The starting design is a 90-residue helical minibinder against archaeal elongation factor 1-beta. Every structure and binding effect described here is computed, and none was measured.

Target sequence: MARVIVTLKVMPSDPSVDLDKISKEAEKIISDFEGTIMENTKQPIGFGLVALHIKFNMDENKGSTDPIEDLIKQAEGVESVEVIAISRAFG

Starting binder: SNLKALVSPEFARDFEEDLERAARRVREAGSPARDLYRIANLAHLFQVVVNADEIGLPRGKLRRYKETIRPLAREFLSGEMARRVERILS

Co-folded model of the target and the binder:
């Protein structure tokens, strides 16, 4: 069964927001949907700002990543969640 | 559709300059820090949309991201740049 690899960009609403707290919450949500975290990093995004890049894989047959994105977006201090990369895991 | 083909190096430079100008205006006006994140999101969403085929972006997300870009572009970019962006997205 093929896995899909997804990278999310999670932008906080303010520079003072605790990105580590958002990171933990996002990982829990992804794990609740049976996704496996591959990377979770802070990335500069210009203008002196930092966002989270969270890379994970999940079963292709689990459907859309929309529910994961929606739940992460509801977390305190999250301004936006966007998919910035999608690929299939194969050799 | 090949949106990437519509983005020349000259357009990309002008777009980045307009974003930097917007960020300076927001900082100088003492606007909420959220506005800088909204400008950053405009920049990154535009990149995602123009590279949608390469990244495998589903058509539903492509449509939603275009709709998110449009009001941000109208709010933060010059009128001329906002019209150039709209032409690329349409």
């Amino acid at each position: 069964m093929a896995r899909v690899i997804v990278t999310l960009k999670v932008m906080p609403s303010d520079p003072s927001v605790d990105l580590d707290k958002i990171s933990k919450e996002a990982e829990k949500i992804i794990s609740d949907f049976e996704g496996t975290i591959m990377e979770n990093t802070k990335q500069p995004i210009g203008f002196g700002l930092v966002a989270l890049h969270i890379k994970f894989n999940m079963d292709e047959n689990k459907g859309s990543t929309d529910p994961i994105e929606d739940l992460i977006k509801q977390a305190e201090g999250v301004e936006s969640v966007e998919v910035i990369a999608i690929s299939r895991a194969f050799g | 559709s090949n949106l990437k083909a519509l983005v020349s190096p000259e357009f990309a430079r002008d777009f980045e300059e307009d974003l930097e100008r917007a960020a300076r205006r927001v900082r100088e006006a003492g606007s909420p820090a959220r506005d800088l994140y909204r400008i950053a999101n405009l920049a990154h969403l535009f990149q995602v949309v123009v590279n949608a085929d390469e990244i495998g972006l589903p058509r539903g997300k492509l449509r939603r991201y275009k709709e998110t870009i449009r009001p941000l572009a109208r709010e933060f970019l010059s009128g001329e740049m906002a019209r150039r962006v709209e032409r690329i997205l349409s």

Binder helix 2 lies across the target's strands, with Y37 against the target's P12–P15 stretch and N41 hydrogen-bonded to target S80 and E82. Helices 1 and 2 share target F47, a loop residue, while K61 and R64 on helix 3 pair with acidic side chains on a target helix. Residues belong to the binder unless marked as the target's.

## Variant 1: R27H+R34F+L36E

R27 hydrogen-bonds to the backbone of target F47, R34 forms a salt bridge with target E79, and L36 rests on target L49. The variant ranks far worse than the start and cannot be placed reliably on the target. Losing both arginines while putting a charge beside a leucine may be responsible.

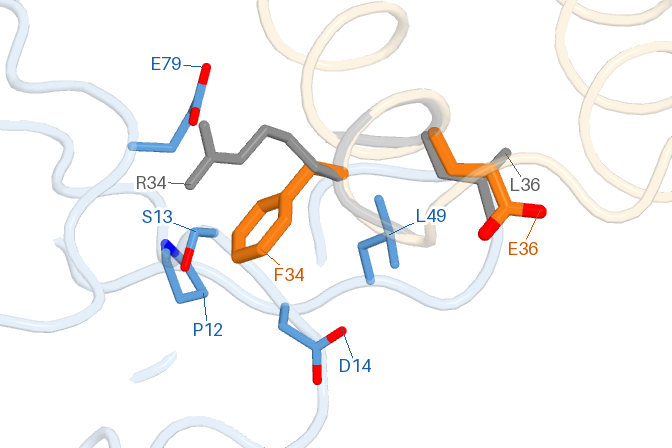
R34F+L36E laid onto the earlier pose near target L49 and E79, with old side chains gray, new ones orange and target residues blue. Throughout, dashed lines are the polar contacts of just the one model drawn; a bond that most other predictions lack is treated as absent in the text.

## Variant 2: A33M+I55V

A33 touches target P15, while I55 lies against target I84 and shares a backbone hydrogen bond with target I86. Predicted affinity is higher, and this becomes the working design. Both positions keep those contacts, and V55 adds target A85. The smaller valine may fit the strand more closely, although neither mutation is tested alone and some contacts elsewhere disappear.

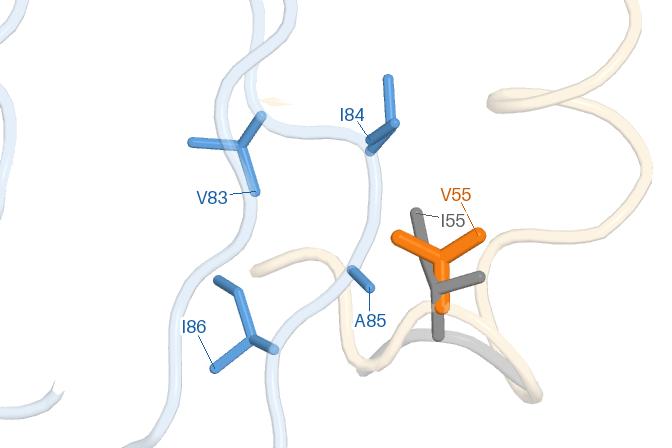
I55V beside target V83 through I86.

## Variant 3: R27Q+K61S

R27 holds the backbone of target F47, and K61 forms salt bridges with target D66 and E69. By the score, this pair is far inferior to the working design. No dependable complex emerges. Serine is short and uncharged, so loss of the salt bridges is a plausible contributor.

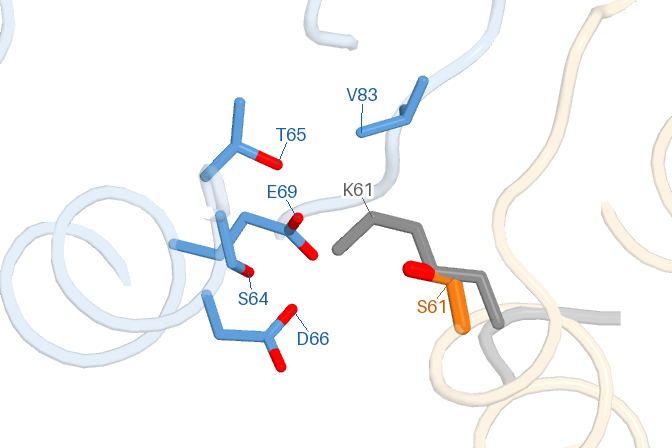
K61S near target T65, D66 and E69.

## Variant 4: N41S+L45H

N41 now hydrogen-bonds to target K9 and E82, and L45 leans on that same glutamate. The variant ranks worse. S41 bonds to target S80 instead, while H45 gains a hydrogen bond to target E82. These new bonds may not make up for those the asparagine supplied.

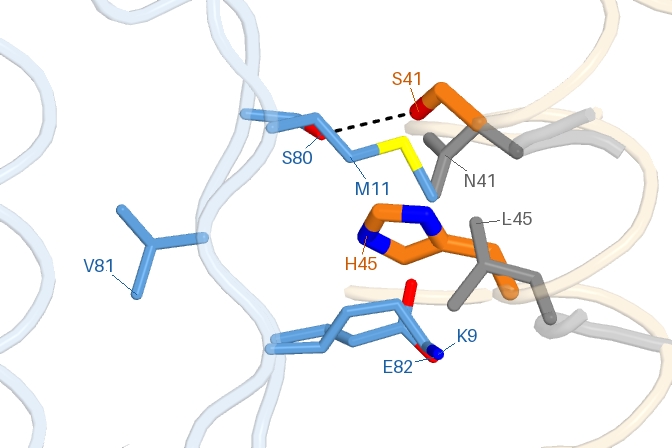
N41S+L45H among target K9, S80 and E82.

## Variant 5: A40I+V55I+G56P

A40 sits against target I45 and F47, V55 follows target I84 through I86, and loop residue G56 grazes target I86. Predicted affinity is much lower, and the binding arrangement is uncertain. Isoleucine may crowd position 40, or proline may strain the loop.

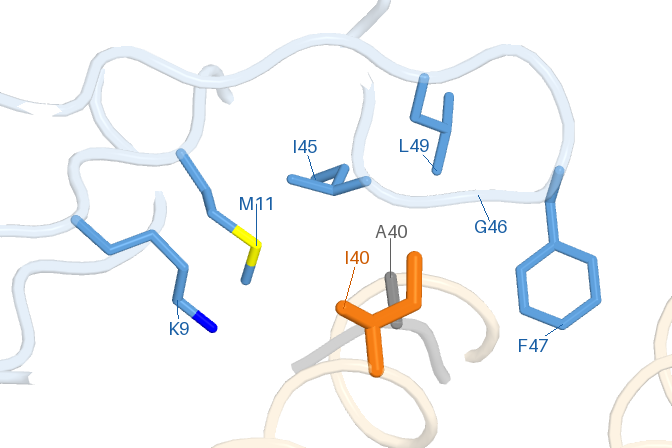
A40I near target M11, I45 and F47.

## Variant 6: H44D+G56A

H44 contacts target K9 and I45 and hydrogen-bonds to the latter's backbone; G56 only skims target I86. This variant is predicted to bind worse. D44 gains a salt bridge with target K9 but loses target I45, while A56 stays marginal. The new charge pair may not repay the cost of stripping water from aspartate.

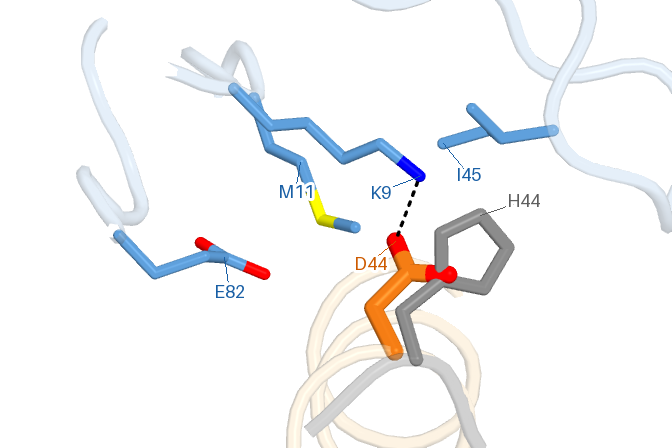
H44D with target K9, I45 and E82.

## Variant 7: M33L+R38E+K61E

M33 rests on target P15, R38 brushes target E79, and K61 pairs with target D66 and E69. The combination ranks far worse. Its placement is unreliable, but repulsion is a likely cause, since both charge reversals put glutamate near acidic target residues.

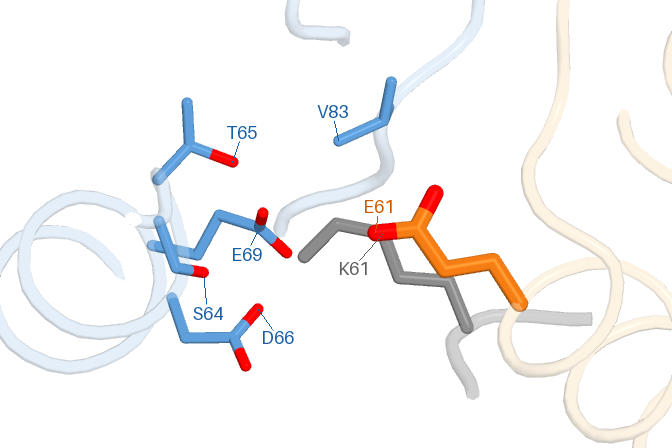
K61E near target D66 and E69.

## Variant 8: I39Y+N41I+V48L

I39 touches target F47, N41 bonds to target K9 and E82, and V48 meets target I84. The score marks this variant as far inferior. Y39 and L48 keep their partners, but I41 offers only nonpolar contact. A40 also loses target F47 and H44 loses target I45, suggesting that helix 2 sits less well.

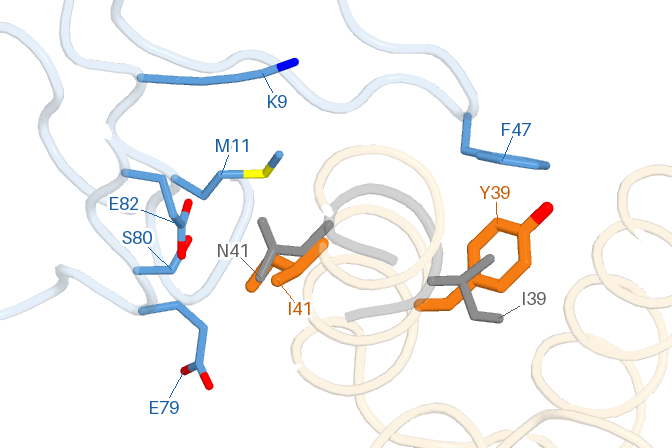
I39Y+N41I with target M11, F47 and E82.

## Variant 9: M33P+V48R

M33 lies against target P15, and V48 against target I84. Binding is predicted to be much worse, with no trustworthy arrangement to inspect. Arginine may suit the hydrophobic patch poorly, and proline could alter the beginning of helix 2.

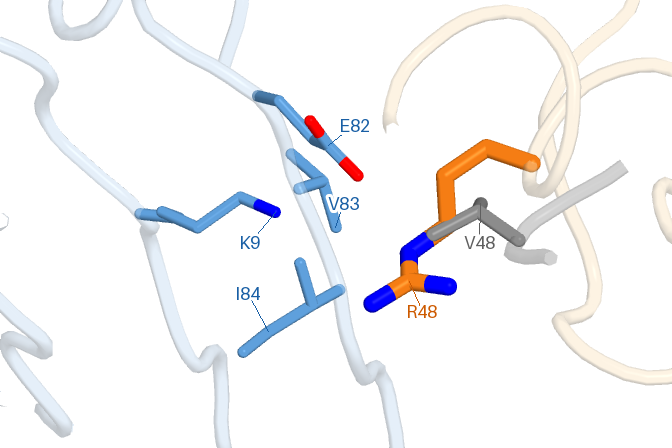
V48R beside target E82 and I84.

## Variant 10: R34L+K61R

R34 makes a salt bridge with target E79, as K61 does with target D66 and E69. The variant ranks far worse. R61 preserves the lysine's contacts, whereas L34 touches target E79 without pairing with its charge. That missing salt bridge is the likelier cause.

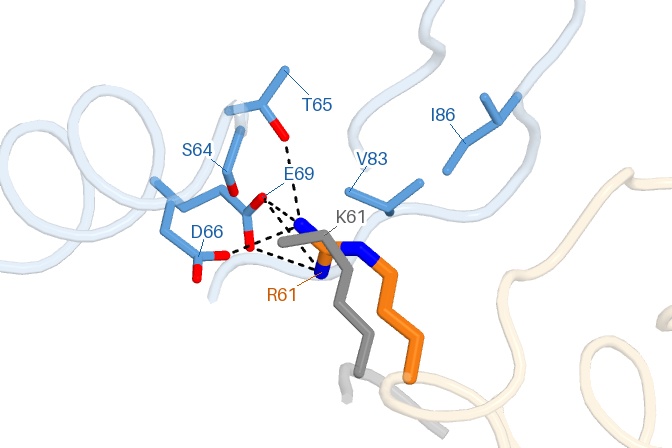
K61R among target T65, D66, E69 and V83.

## Variant 11: S31A+M33A+H44T

Loop residue S31 has no steady partner, M33 touches target P15, and H44 contacts target K9 and I45. Predicted affinity is much higher, and all three mutations enter the working design.

T44 hydrogen-bonds to target K9, A33 meets target D14 and P15, and A31 stays off the interface. Y37 and A40 both gain contact with target M11. Smaller side chains at 33 and 44 may let helix 2 settle more snugly, though no single mutation can be credited.

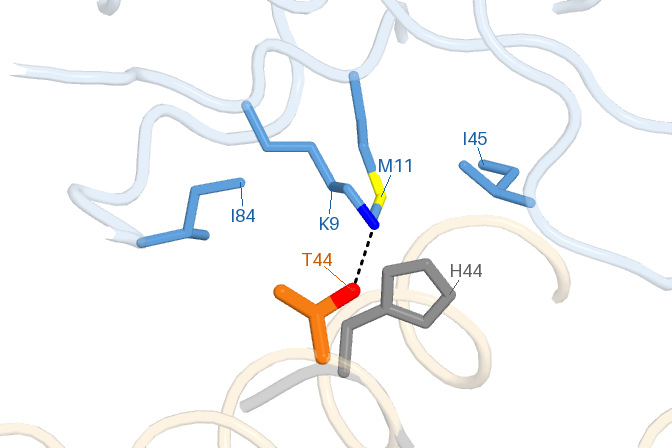
H44T near target K9, M11 and I45.

## Variant 12: R27L+L36E+L45A

R27 lies on target F47 and bonds to its backbone, L36 grazes target F47 and L49, and L45 contacts target E82. Against the new working design, this ranks far worse. L27 makes no stable contact, and E36 and A45 hardly reach the target. I39 and A40 lose target F47 too, suggesting a loosened hold on that loop.

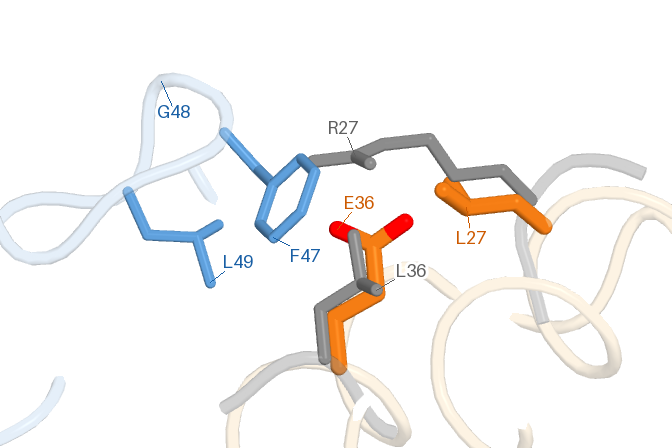
R27L+L36E beside target F47, G48 and L49.

## Variant 13: I39Y+N41I

I39 meets target F47, while N41 touches target M11 and hydrogen-bonds to target E82. The pair is inferior by the score. Y39 retains its contact, but I41 loses target E82, and A40 separates from target I45 and F47. Either tyrosine's bulk or the missing polar bond could explain the result.

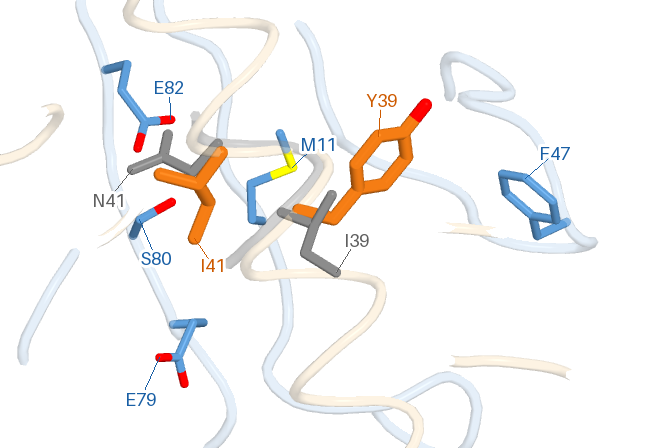
I39Y+N41I near target M11, F47, S80 and E82.

## Variant 14: R27I+L57H+P58M

R27 engages target F47; in the loop after helix 2, L57 brushes target V83 and P58 rests on target I86. Predicted affinity is lower. H57 reaches target I86 and M58 touches target V83 and I86, but I27 loses the hydrogen bond, and I39 and A40 release target F47. The losses there seem to outweigh the added packing.

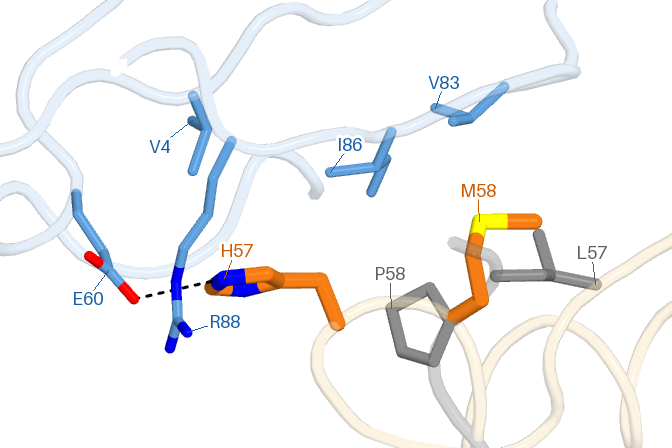
L57H+P58M near target V83 and I86, with the old binder laid onto the new pose.

## Variant 15: R21A+N41R

R21, on helix 1, has no lasting target contact, and N41 hydrogen-bonds to target E82. The variant ranks better and becomes the working design. R41 lies along target M11, S80 and E82 and forms a salt bridge with the glutamate. Since A21 remains off the interface, arginine's combination of packing and charge is the likelier explanation, though it is not tested alone.

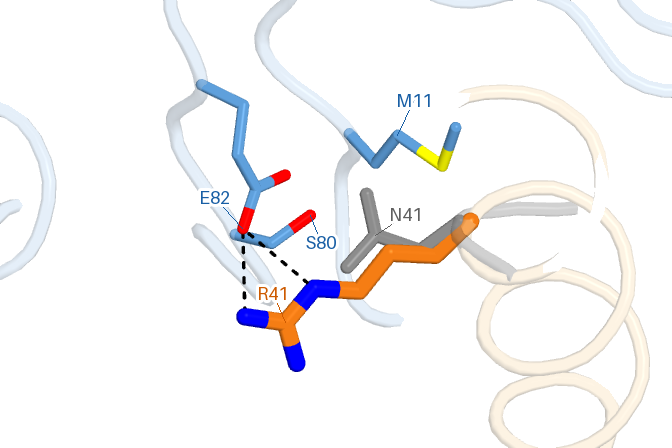
N41R with target M11, S80 and E82.

## Variant 16: L19T+K61R

L19, on helix 1, skims target F47, and K61 pairs with target D66 and E69. Predicted affinity is about the same, so the working design stays. T19 remains peripheral, and R61 keeps the salt bridges while adding a hydrogen bond to target T65. Either positive residue seems acceptable here, which also points toward R34L as the problem in variant 10.

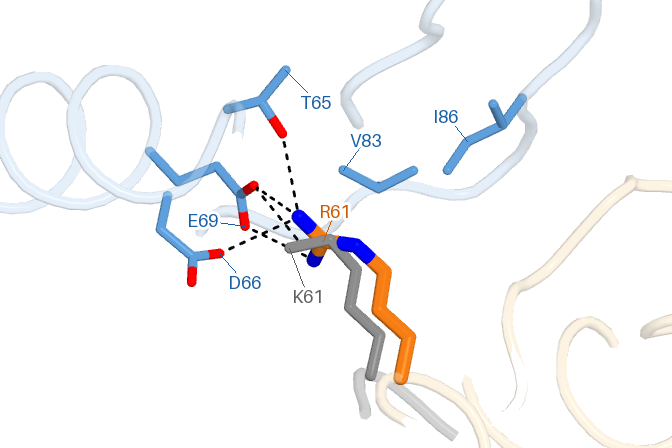
K61R beside target T65, D66 and E69.

## Variant 17: R41L+T44D

R41 forms a salt bridge with target E82, and T44 touches target K9. This variant is predicted to bind far worse. L41 keeps target M11 and S80 but loses the glutamate. D44 pairs with target K9, yet sits close to target E82, so that glutamate probably meets repulsion in place of attraction.

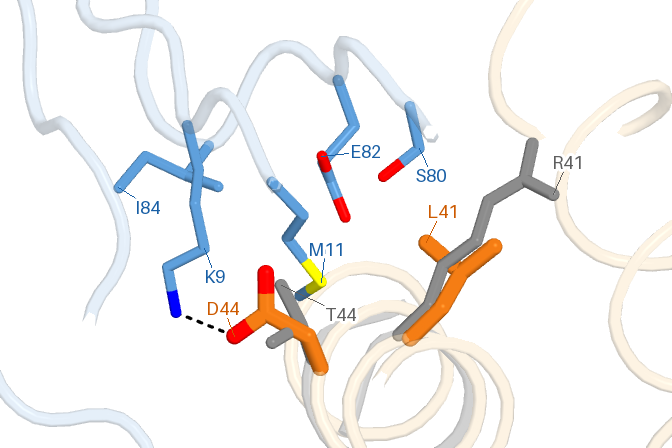
R41L+T44D among target K9, M11 and E82.

## What this target wants

The best design is variant 15, which carries R21A+S31A+N41R+H44T+I55V, with position 33 back at alanine. It ranks far better than the start, and its interface is predicted with confidence.

Final binder: SNLKALVSPEFARDFEEDLEAAARRVREAGAPARDLYRIARLATLFQVVVNADEVGLPRGKLRRYKETIRPLAREFLSGEMARRVERILS

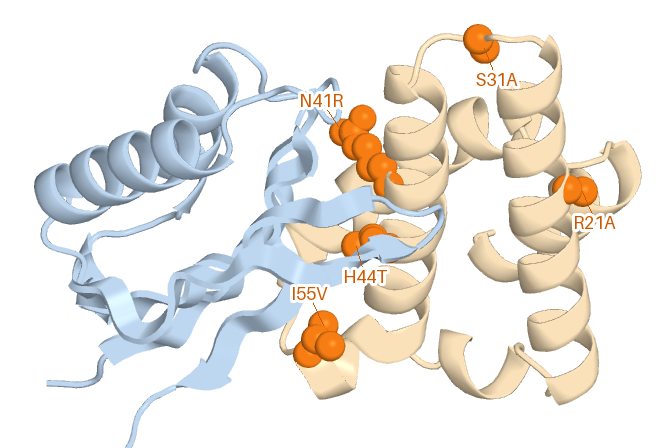
The whole final complex, with the target pale blue, the binder pale orange and side chains that differ from the start as orange spheres.

The predictions favor positive side chains facing the target's acidic residues: R34 at target E79, R41 at target E82, and lysine or arginine at 61 for target D66 and E69, with R64 alongside. They also favor keeping target F47 enclosed by R27, I39 and a small A40, with a compact, neutral threonine at 44. V48 and V55 provide modest hydrophobic side chains along target I84 through I86. Y37 and Y65 contribute aromatic packing, although no variant tests them.

Because the mutations come in groups, the warnings about individual positions are inferences. The predictions argue against replacing R27, placing hydrophobic residues at 34 or 41, enlarging 39, 40 or 48, and introducing acidic residues at 36, 38, 44 or 61, even where a target lysine offers a salt bridge.